# Mutating a minibinder against a Faecalibacterium glycosyltransferase

A tyrosine sits on a loop at one side of this binding site, offering both an aromatic ring and a hydroxyl group. Nearby lie helices and a strand rich in hydrophobic residues. The target is a glycosyltransferase family 2 protein from Faecalibacterium prausnitzii, possibly just one domain of it, and the binder has 74 residues. All structures and binding outcomes here are computed, not measured.

Target sequence: MVYIVVPIFNTEKYLEQCLKSIHKQTYQNWKCLLVNDGSTDGCSQICETFANGDSRYVYIYEENKGLSAARNKGIECAIDFSGGGA

Starting binder: NPPHRLRELDGGKTYEVEFEARKMTEKEKREIVRRALKLMKKKYSKKEEEEIIKSIVDIILNSRHMPGMVIIIH

Structure prediction before any mutation:
């Protein structure tokens, strides 16, 4: 399984292209963690569109805490999915 | 030590591949991913390995404007 952590803050100009490139990959066994760090542009709508269209996208929204916090949140979620400890 | 960033997580079950796409050649990116796959407990077929490498490198190349992205292999 490949987990792709995508921290997002006001990147509406690039986000859709990024998510489309992940969707078109020949390797299918991936999950993409979209961590929206309180964007004020169209990123929320883009994230919702992809997550509603394909369950391999997981949408996580949080109030802005910065790039490192958003990345760490995505890593935590990926470990929870992969480790499944319970 | 090599300039690539490969970090072991979760006692060897998970590897974080941190990419600085702007500083690395495509060959260097492929090698980091290949090394990570070889450290995994699960064995991949040669075909699977190449598909994973190709997909990760392509994602990295198409995401150069997205700061802070992380690839985790489990």

The binder's third strand pairs with the target's first, with backbone hydrogen bonds from binder V70, I72 and H74 to target V5, Y3 and M1. Its second helix lies against target V2, I4, I22, Q25 and the loop tyrosine, Y27. The binder loop between these elements reaches target Y14 and C18. Every mutation is in the binder, and each variant is compared with the parent sequence, the best design up to that point.

## P67K

Versus the parent sequence, the P67K variant is predicted to be an equally good binder. Binder position 67 is in the loop before the third strand, where proline and lysine alike only graze target P7 and L67. Such a peripheral position seems able to trade a rigid ring for a flexible, charged chain. The parent stays.

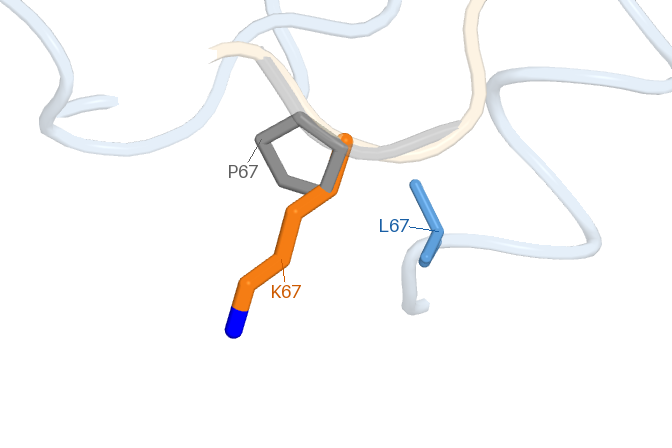
P67K beside target L67, with the old side chain in gray, the new one in orange and target residues in blue. Only one of the repeated predictions is pictured each time, with dashes for its possible hydrogen bonds; the text follows the consensus of the predictions, so the two can differ.

## E16V+I52H+D58E+I71F

After E16V+I52H+D58E+I71F, the binder is predicted to bind more loosely. On the binder helix, I52 rests against target Y27, but the more polar histidine loses that contact, and binder S55 loses its hydrogen bonds to target Q25 and Y27. Binder F71 still meets target I4, while positions 16 and 58 remain marginal. A loosened helix is a plausible cause, though no single mutation can be blamed. The parent is kept.

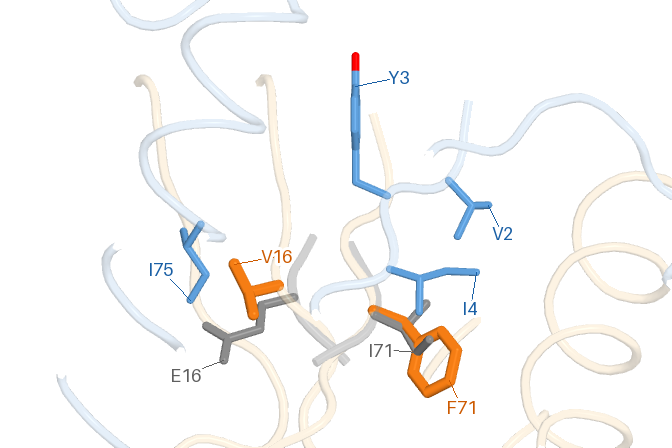
I71F and E16V with target V2, Y3, I4 and I75.

## I52V+I56K

With I52V+I56K, the predicted affinity for the target falls sharply. The shorter V52 no longer holds target Y27, and binder S55 again loses its hydrogen bonds. K56 still lies against target V2, but brings a charge to a hydrophobic contact, where shedding water is costly. Binder R7 also ends up near the like-charged target R71. The lysine is the chemical suspect, although this pair does not isolate it. Neither mutation is retained.

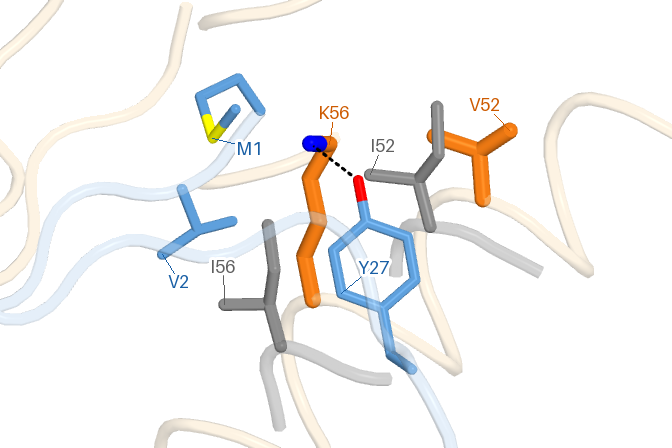
I56K and I52V with target M1, V2 and Y27, the old binder laid onto the new pose.

## Y44W+D58L+I72K+H74V

With Y44W+D58L+I72K+H74V, the binder appears in the model to bind less tightly. On the pairing strand, K72 keeps the backbone hydrogen bond but gives up isoleucine's side-chain contacts with target Y3 and I75. V74 keeps target M1 and Y3 but loses S82. Binder W44 and L58 only brush the target, and binder I56 slips off target V2. Strand pairing alone seems insufficient when the surrounding packing thins. The parent stands.

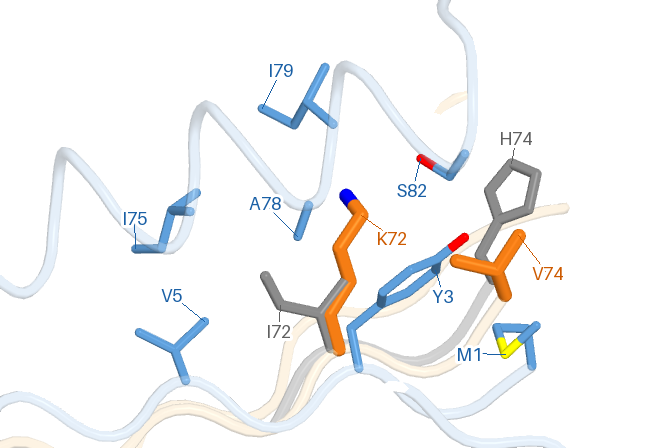
I72K and H74V with target M1, Y3, I75 and S82.

## I56M

The binder bearing I56M is predicted to perform like the parent sequence. Methionine takes over isoleucine's contact with target V2, although binder V70 and I71 lose some packing elsewhere. This helix position evidently accepts another uncharged, greasy side chain, which strengthens the suspicion about lysine. The parent keeps I56.

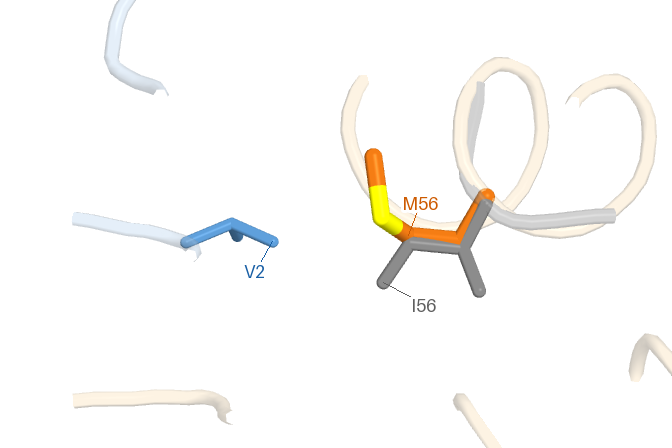
I56M next to target V2.

## D58Q+M66F+V70E+I72E

Versus the parent sequence, the D58Q+M66F+V70E+I72E variant is expected to be the weaker binder. In the binder loop, F66 keeps methionine's contacts with target T11, Y14, L15 and C18 and adds V6, while Q58 stays marginal. On the strand, E70 forms a salt bridge with target R71 but loses I75, and binder E18 loses its own bridge to that arginine. E72 gives up side-chain packing with target Y3. One salt bridge has merely replaced another, and carboxylates beside hydrophobic target I75 may be costly. All are discarded.

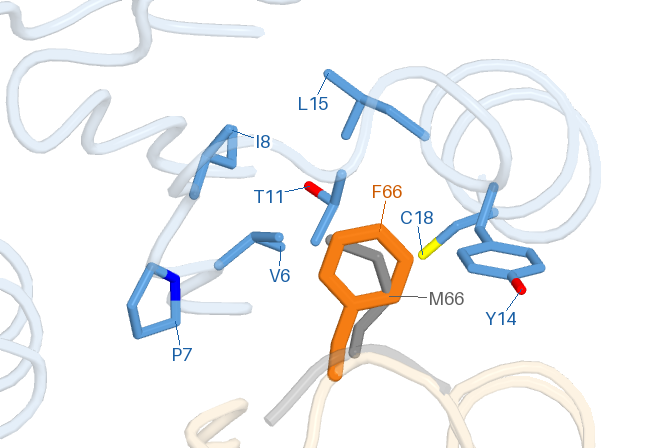
M66F among target V6, T11, Y14, L15 and C18.

## Y44L+I73G

After Y44L+I73G, the binder is expected to bind more loosely. Binder position 44 has no lasting target contact with either side chain, and position 73 only skims target M1. The losses appear elsewhere: binder I59 and I71 leave target I4, and binder V70 leaves target I75. Glycine is a poor strand former, so it may weaken the strand that presents these residues, though Y44L could also contribute. The parent is unchanged.

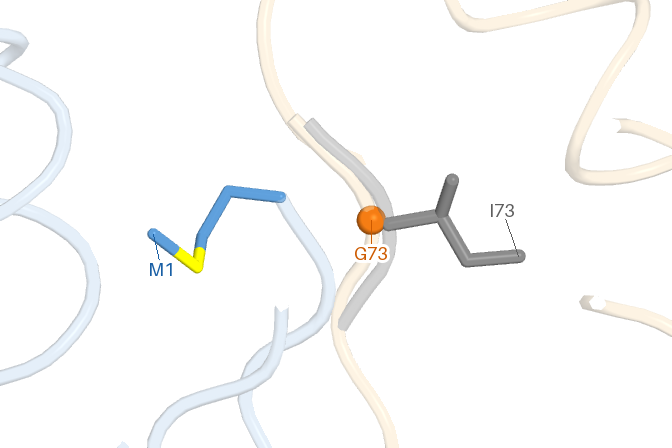
I73G near target M1.

## I52V+H74S

With I52V+H74S, the predicted affinity stays where it was. This time V52 does reach target Y27. At the binder's end, S74 loses target S82 but keeps Y3 and the backbone bond to M1, so the histidine looks dispensable. The tolerance of valine also points to I56K as the main problem in the earlier pair. The parent remains.

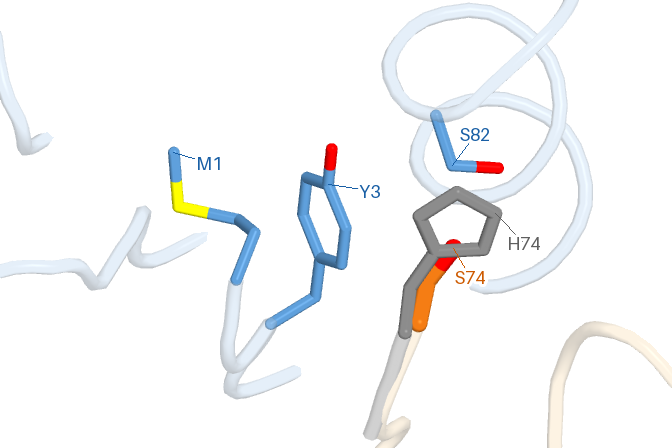
H74S with target M1, Y3 and S82.

## K41S+S55T

With K41S+S55T, the binder appears in the model to bind just as tightly. Binder loop position 41 is out of contact before and after. On the helix, T55 preserves serine's hydrogen bond to target Q25 and, with its extra methyl, leans on Y27 instead of bonding to its backbone. The exchange looks even and is not adopted.

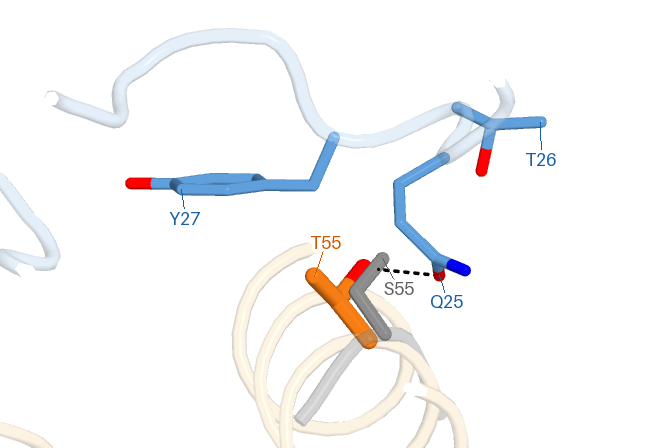
S55T facing target Q25, T26 and Y27.

## E16D+E51H+S55D+G68V

The binder bearing E16D+E51H+S55D+G68V is predicted to underperform the parent sequence. Binder H51 moves from target Y27 to T26, and D55 gains hydrogen bonds to T26 while losing the one to Q25. Binder D16 drops a faint contact with target I75. In the loop, V68 reaches target V6, but binder M69 loses V6 and C18, and binder I56 loses target V2. The new polar contacts may not repay the lost hydrophobic ones. The parent stays.

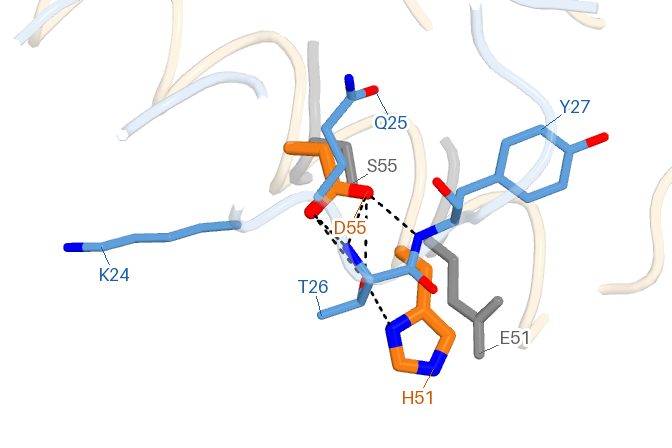
S55D and E51H with target Q25, T26 and Y27.

## I72V

Versus the parent sequence, the I72V variant is predicted to be an equally good binder. Valine keeps the backbone bond and packing with target Y3, and touches target A78 in place of I75. Both side chains are hydrophobic and branched at the beta carbon, which suits a strand and may explain the tolerance. The parent keeps isoleucine.

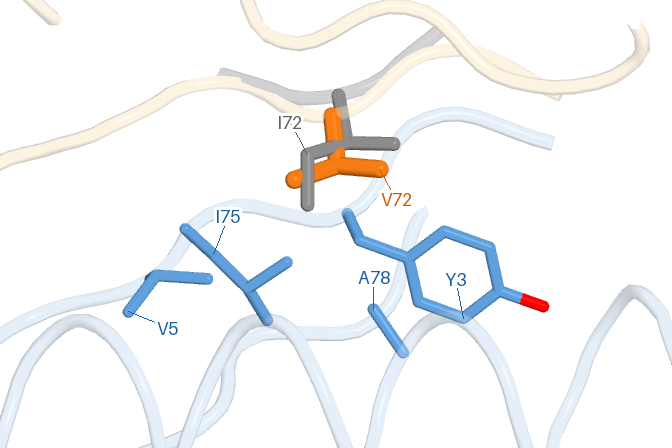
I72V with target Y3, V5, I75 and A78.

## I56V+S63N

After I56V+S63N, the binder is predicted to bind tighter. In the binder loop, S63 hardly reaches target C18, whereas the longer asparagine lies against it and hydrogen bonds to target S21, which binder N62 releases. The smaller V56 withdraws from target V2, but binder I52 takes up that contact, and binder Y44 bonds to the backbone of target M1. Either the new loop anchor or the resettled helix could account for the gain. This variant becomes the parent sequence.

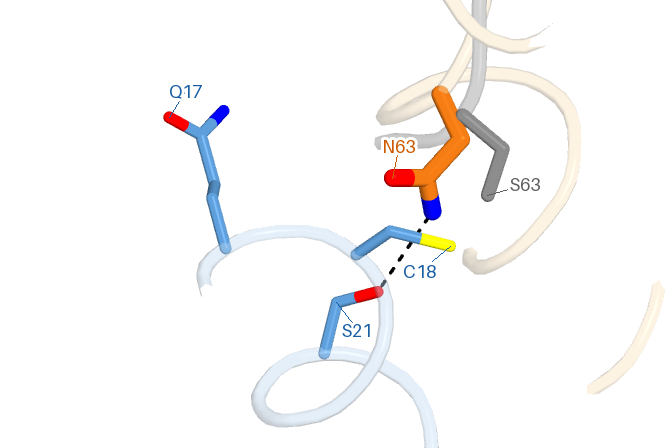
S63N with target Q17, C18 and S21.

## S55T

With S55T alone on the new parent, the predicted affinity stays where it was. Threonine loses serine's hydrogen bonds to target Q25 and Y27 but nestles against both, and binder E48 gains packing and a hydrogen bond with Y27. These changes seem to cancel, so serine remains.

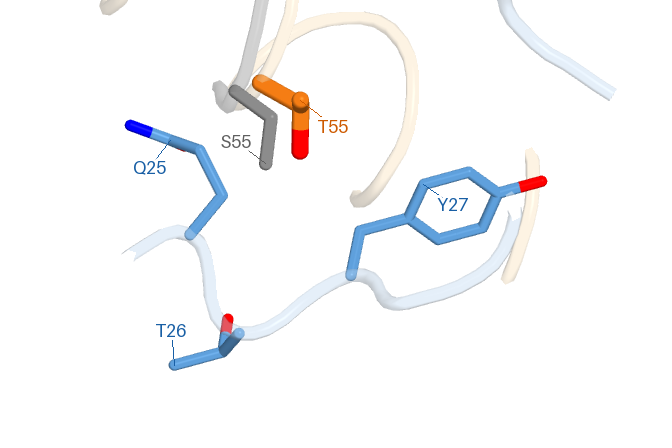
S55T beside target Q25, T26 and Y27.

## K54F+M69L

With K54F+M69L, the binder appears in the model to bind just as tightly. On the helix, F54 only skirts target Q25 and T26, so its ring adds little to lysine's faint contact. In the loop, L69 meets target I4 rather than V6 and C18, apparently swapping one hydrophobic contact for a comparable one. Neither is carried forward.

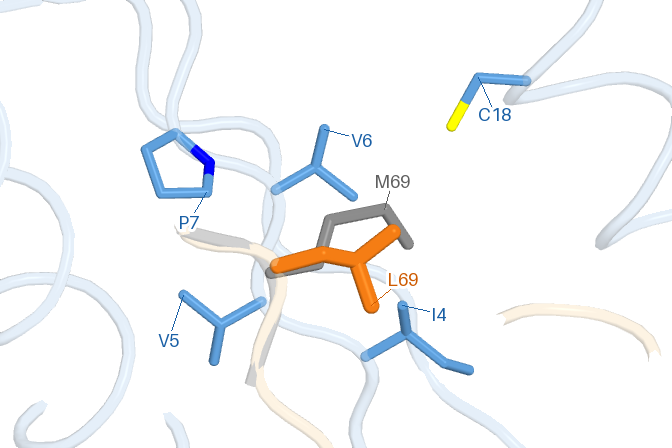
M69L with target I4, V6 and C18.

## E48K+P67R

The binder bearing E48K+P67R is predicted to perform like the parent sequence. Binder position 48 stays at the fringe of target Y27, and position 67 at the fringe of target P7 and L67. Binder S55 shifts a hydrogen bond from target Q25 to T26. Added positive charge seems to matter little at these edges, and the parent is retained.

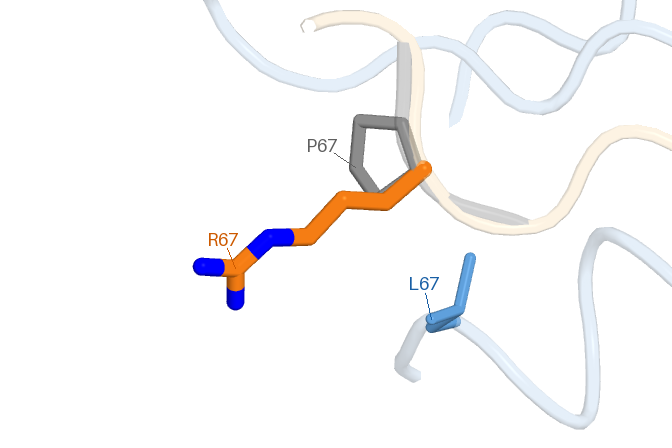
P67R near target L67.

## V17I+S55T+P67K+I72V

Versus the parent sequence, the V17I+S55T+P67K+I72V variant is expected to be the stronger binder. Binder position 17, on the second strand, has no lasting target contact either way. T55 again lies against target Q25 and Y27, with binder E48 engaging Y27. K67 remains peripheral, and V72 holds target Y3 and A78 but releases I75, which binder E16 now meets. S55T, P67K and I72V each looked neutral alone, so V17I may help within the binder's fold, or small effects may add up. The contacts cannot decide. All four enter the parent sequence.

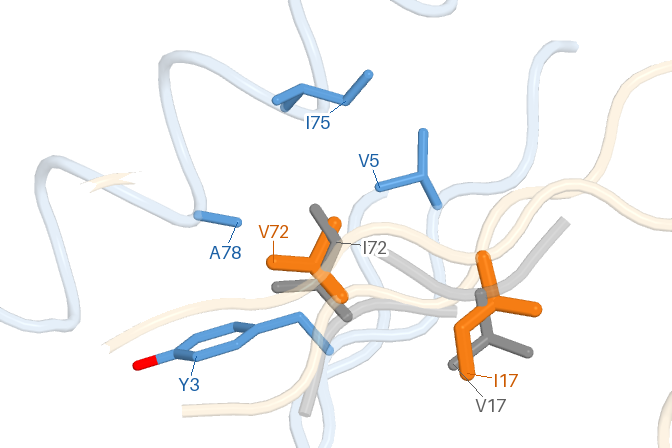
I72V and V17I with target Y3, V5, I75 and A78.

## E16A

After E16A, the binder is expected to bind tighter. Glutamate on the binder's second strand presses against hydrophobic target I75, whereas alanine makes no lasting contact. Binder V70 gains packing with target V5, and binder M69 loses target C18. Removing a charged group from beside I75 may let the paired strands settle. Valine and aspartate here appeared only alongside other mutations, so they do not test that idea. E16A joins the parent sequence.

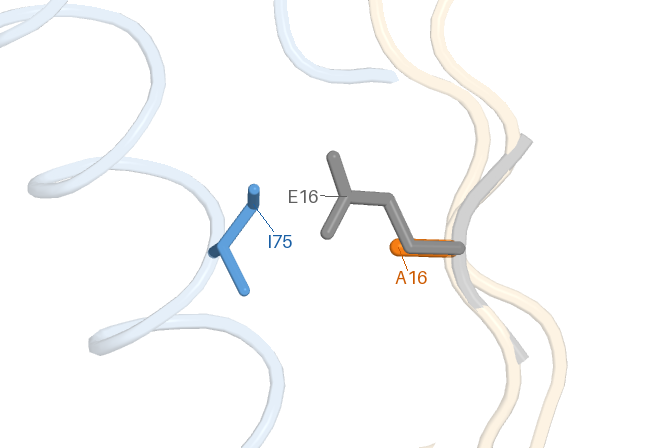
E16A beside target I75.

## I59V

With I59V, the predicted affinity stays where it was. The shorter side chain on the binder helix keeps target I22 and Q25 but no longer reaches I4, and binder T55 loses target Y27. The remaining packing apparently suffices. The parent keeps I59.

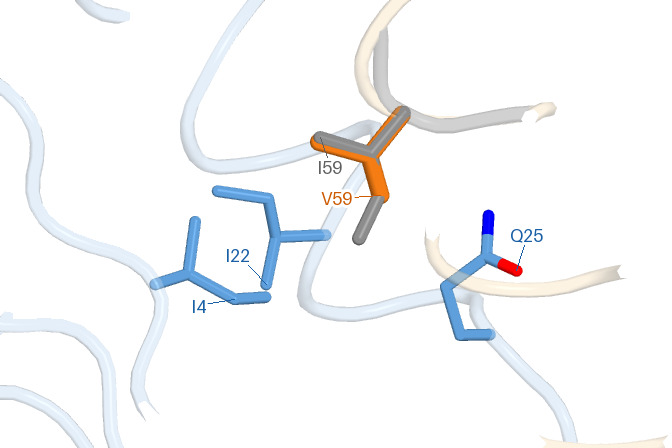
I59V with target I4, I22 and Q25.

## The resulting design

The best design carries E16A+V17I+S55T+I56V+S63N+P67K+I72V. It is predicted to bind far better than the starting binder, with a confidently modelled interface.

Final binder: NPPHRLRELDGGKTYAIEFEARKMTEKEKREIVRRALKLMKKKYSKKEEEEIIKTVVDIILNNRHMKGMVIVIH

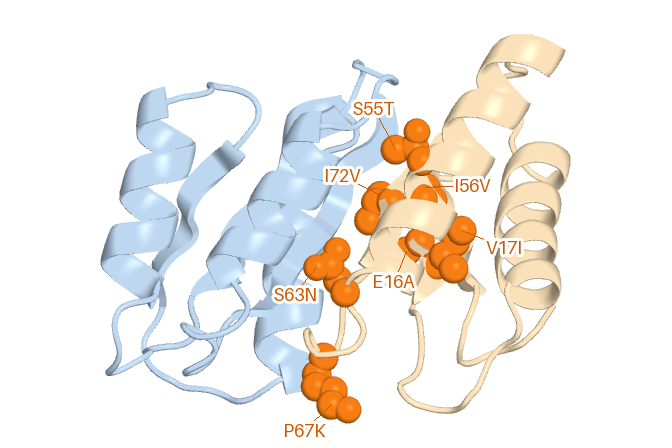
The whole final complex, with the target in pale blue, the binder in pale orange and side chains that differ from the start as orange spheres.

## What this target wants from a binder

The predictions favor a binder strand that pairs with target M1, Y3 and V5 through positions 74, 72 and 70. Branched hydrophobic residues suit binder positions 70 to 72, covering target Y3, I4, V5, I75 and A78, while position 74 accepts histidine or serine.

On the binder helix, they favor isoleucine or valine at 52 and 59, an uncharged hydrophobic residue at 56, and serine or threonine at 55, with E48 and E51 flanking target Y27. In the binder loop, H65 and M66 cover the patch around target Y14, and asparagine at 63 links target C18 and S21. Small, neutral alanine is preferred to glutamate at binder position 16.

The main thing to avoid is charge against the hydrophobic surface, most clearly lysine at binder position 56 and, on evidence from combined mutations, charged residues at 70 and 72. Glycine within the pairing strand also looks risky. Charge appears better tolerated at the rim, at binder positions 48 and 67.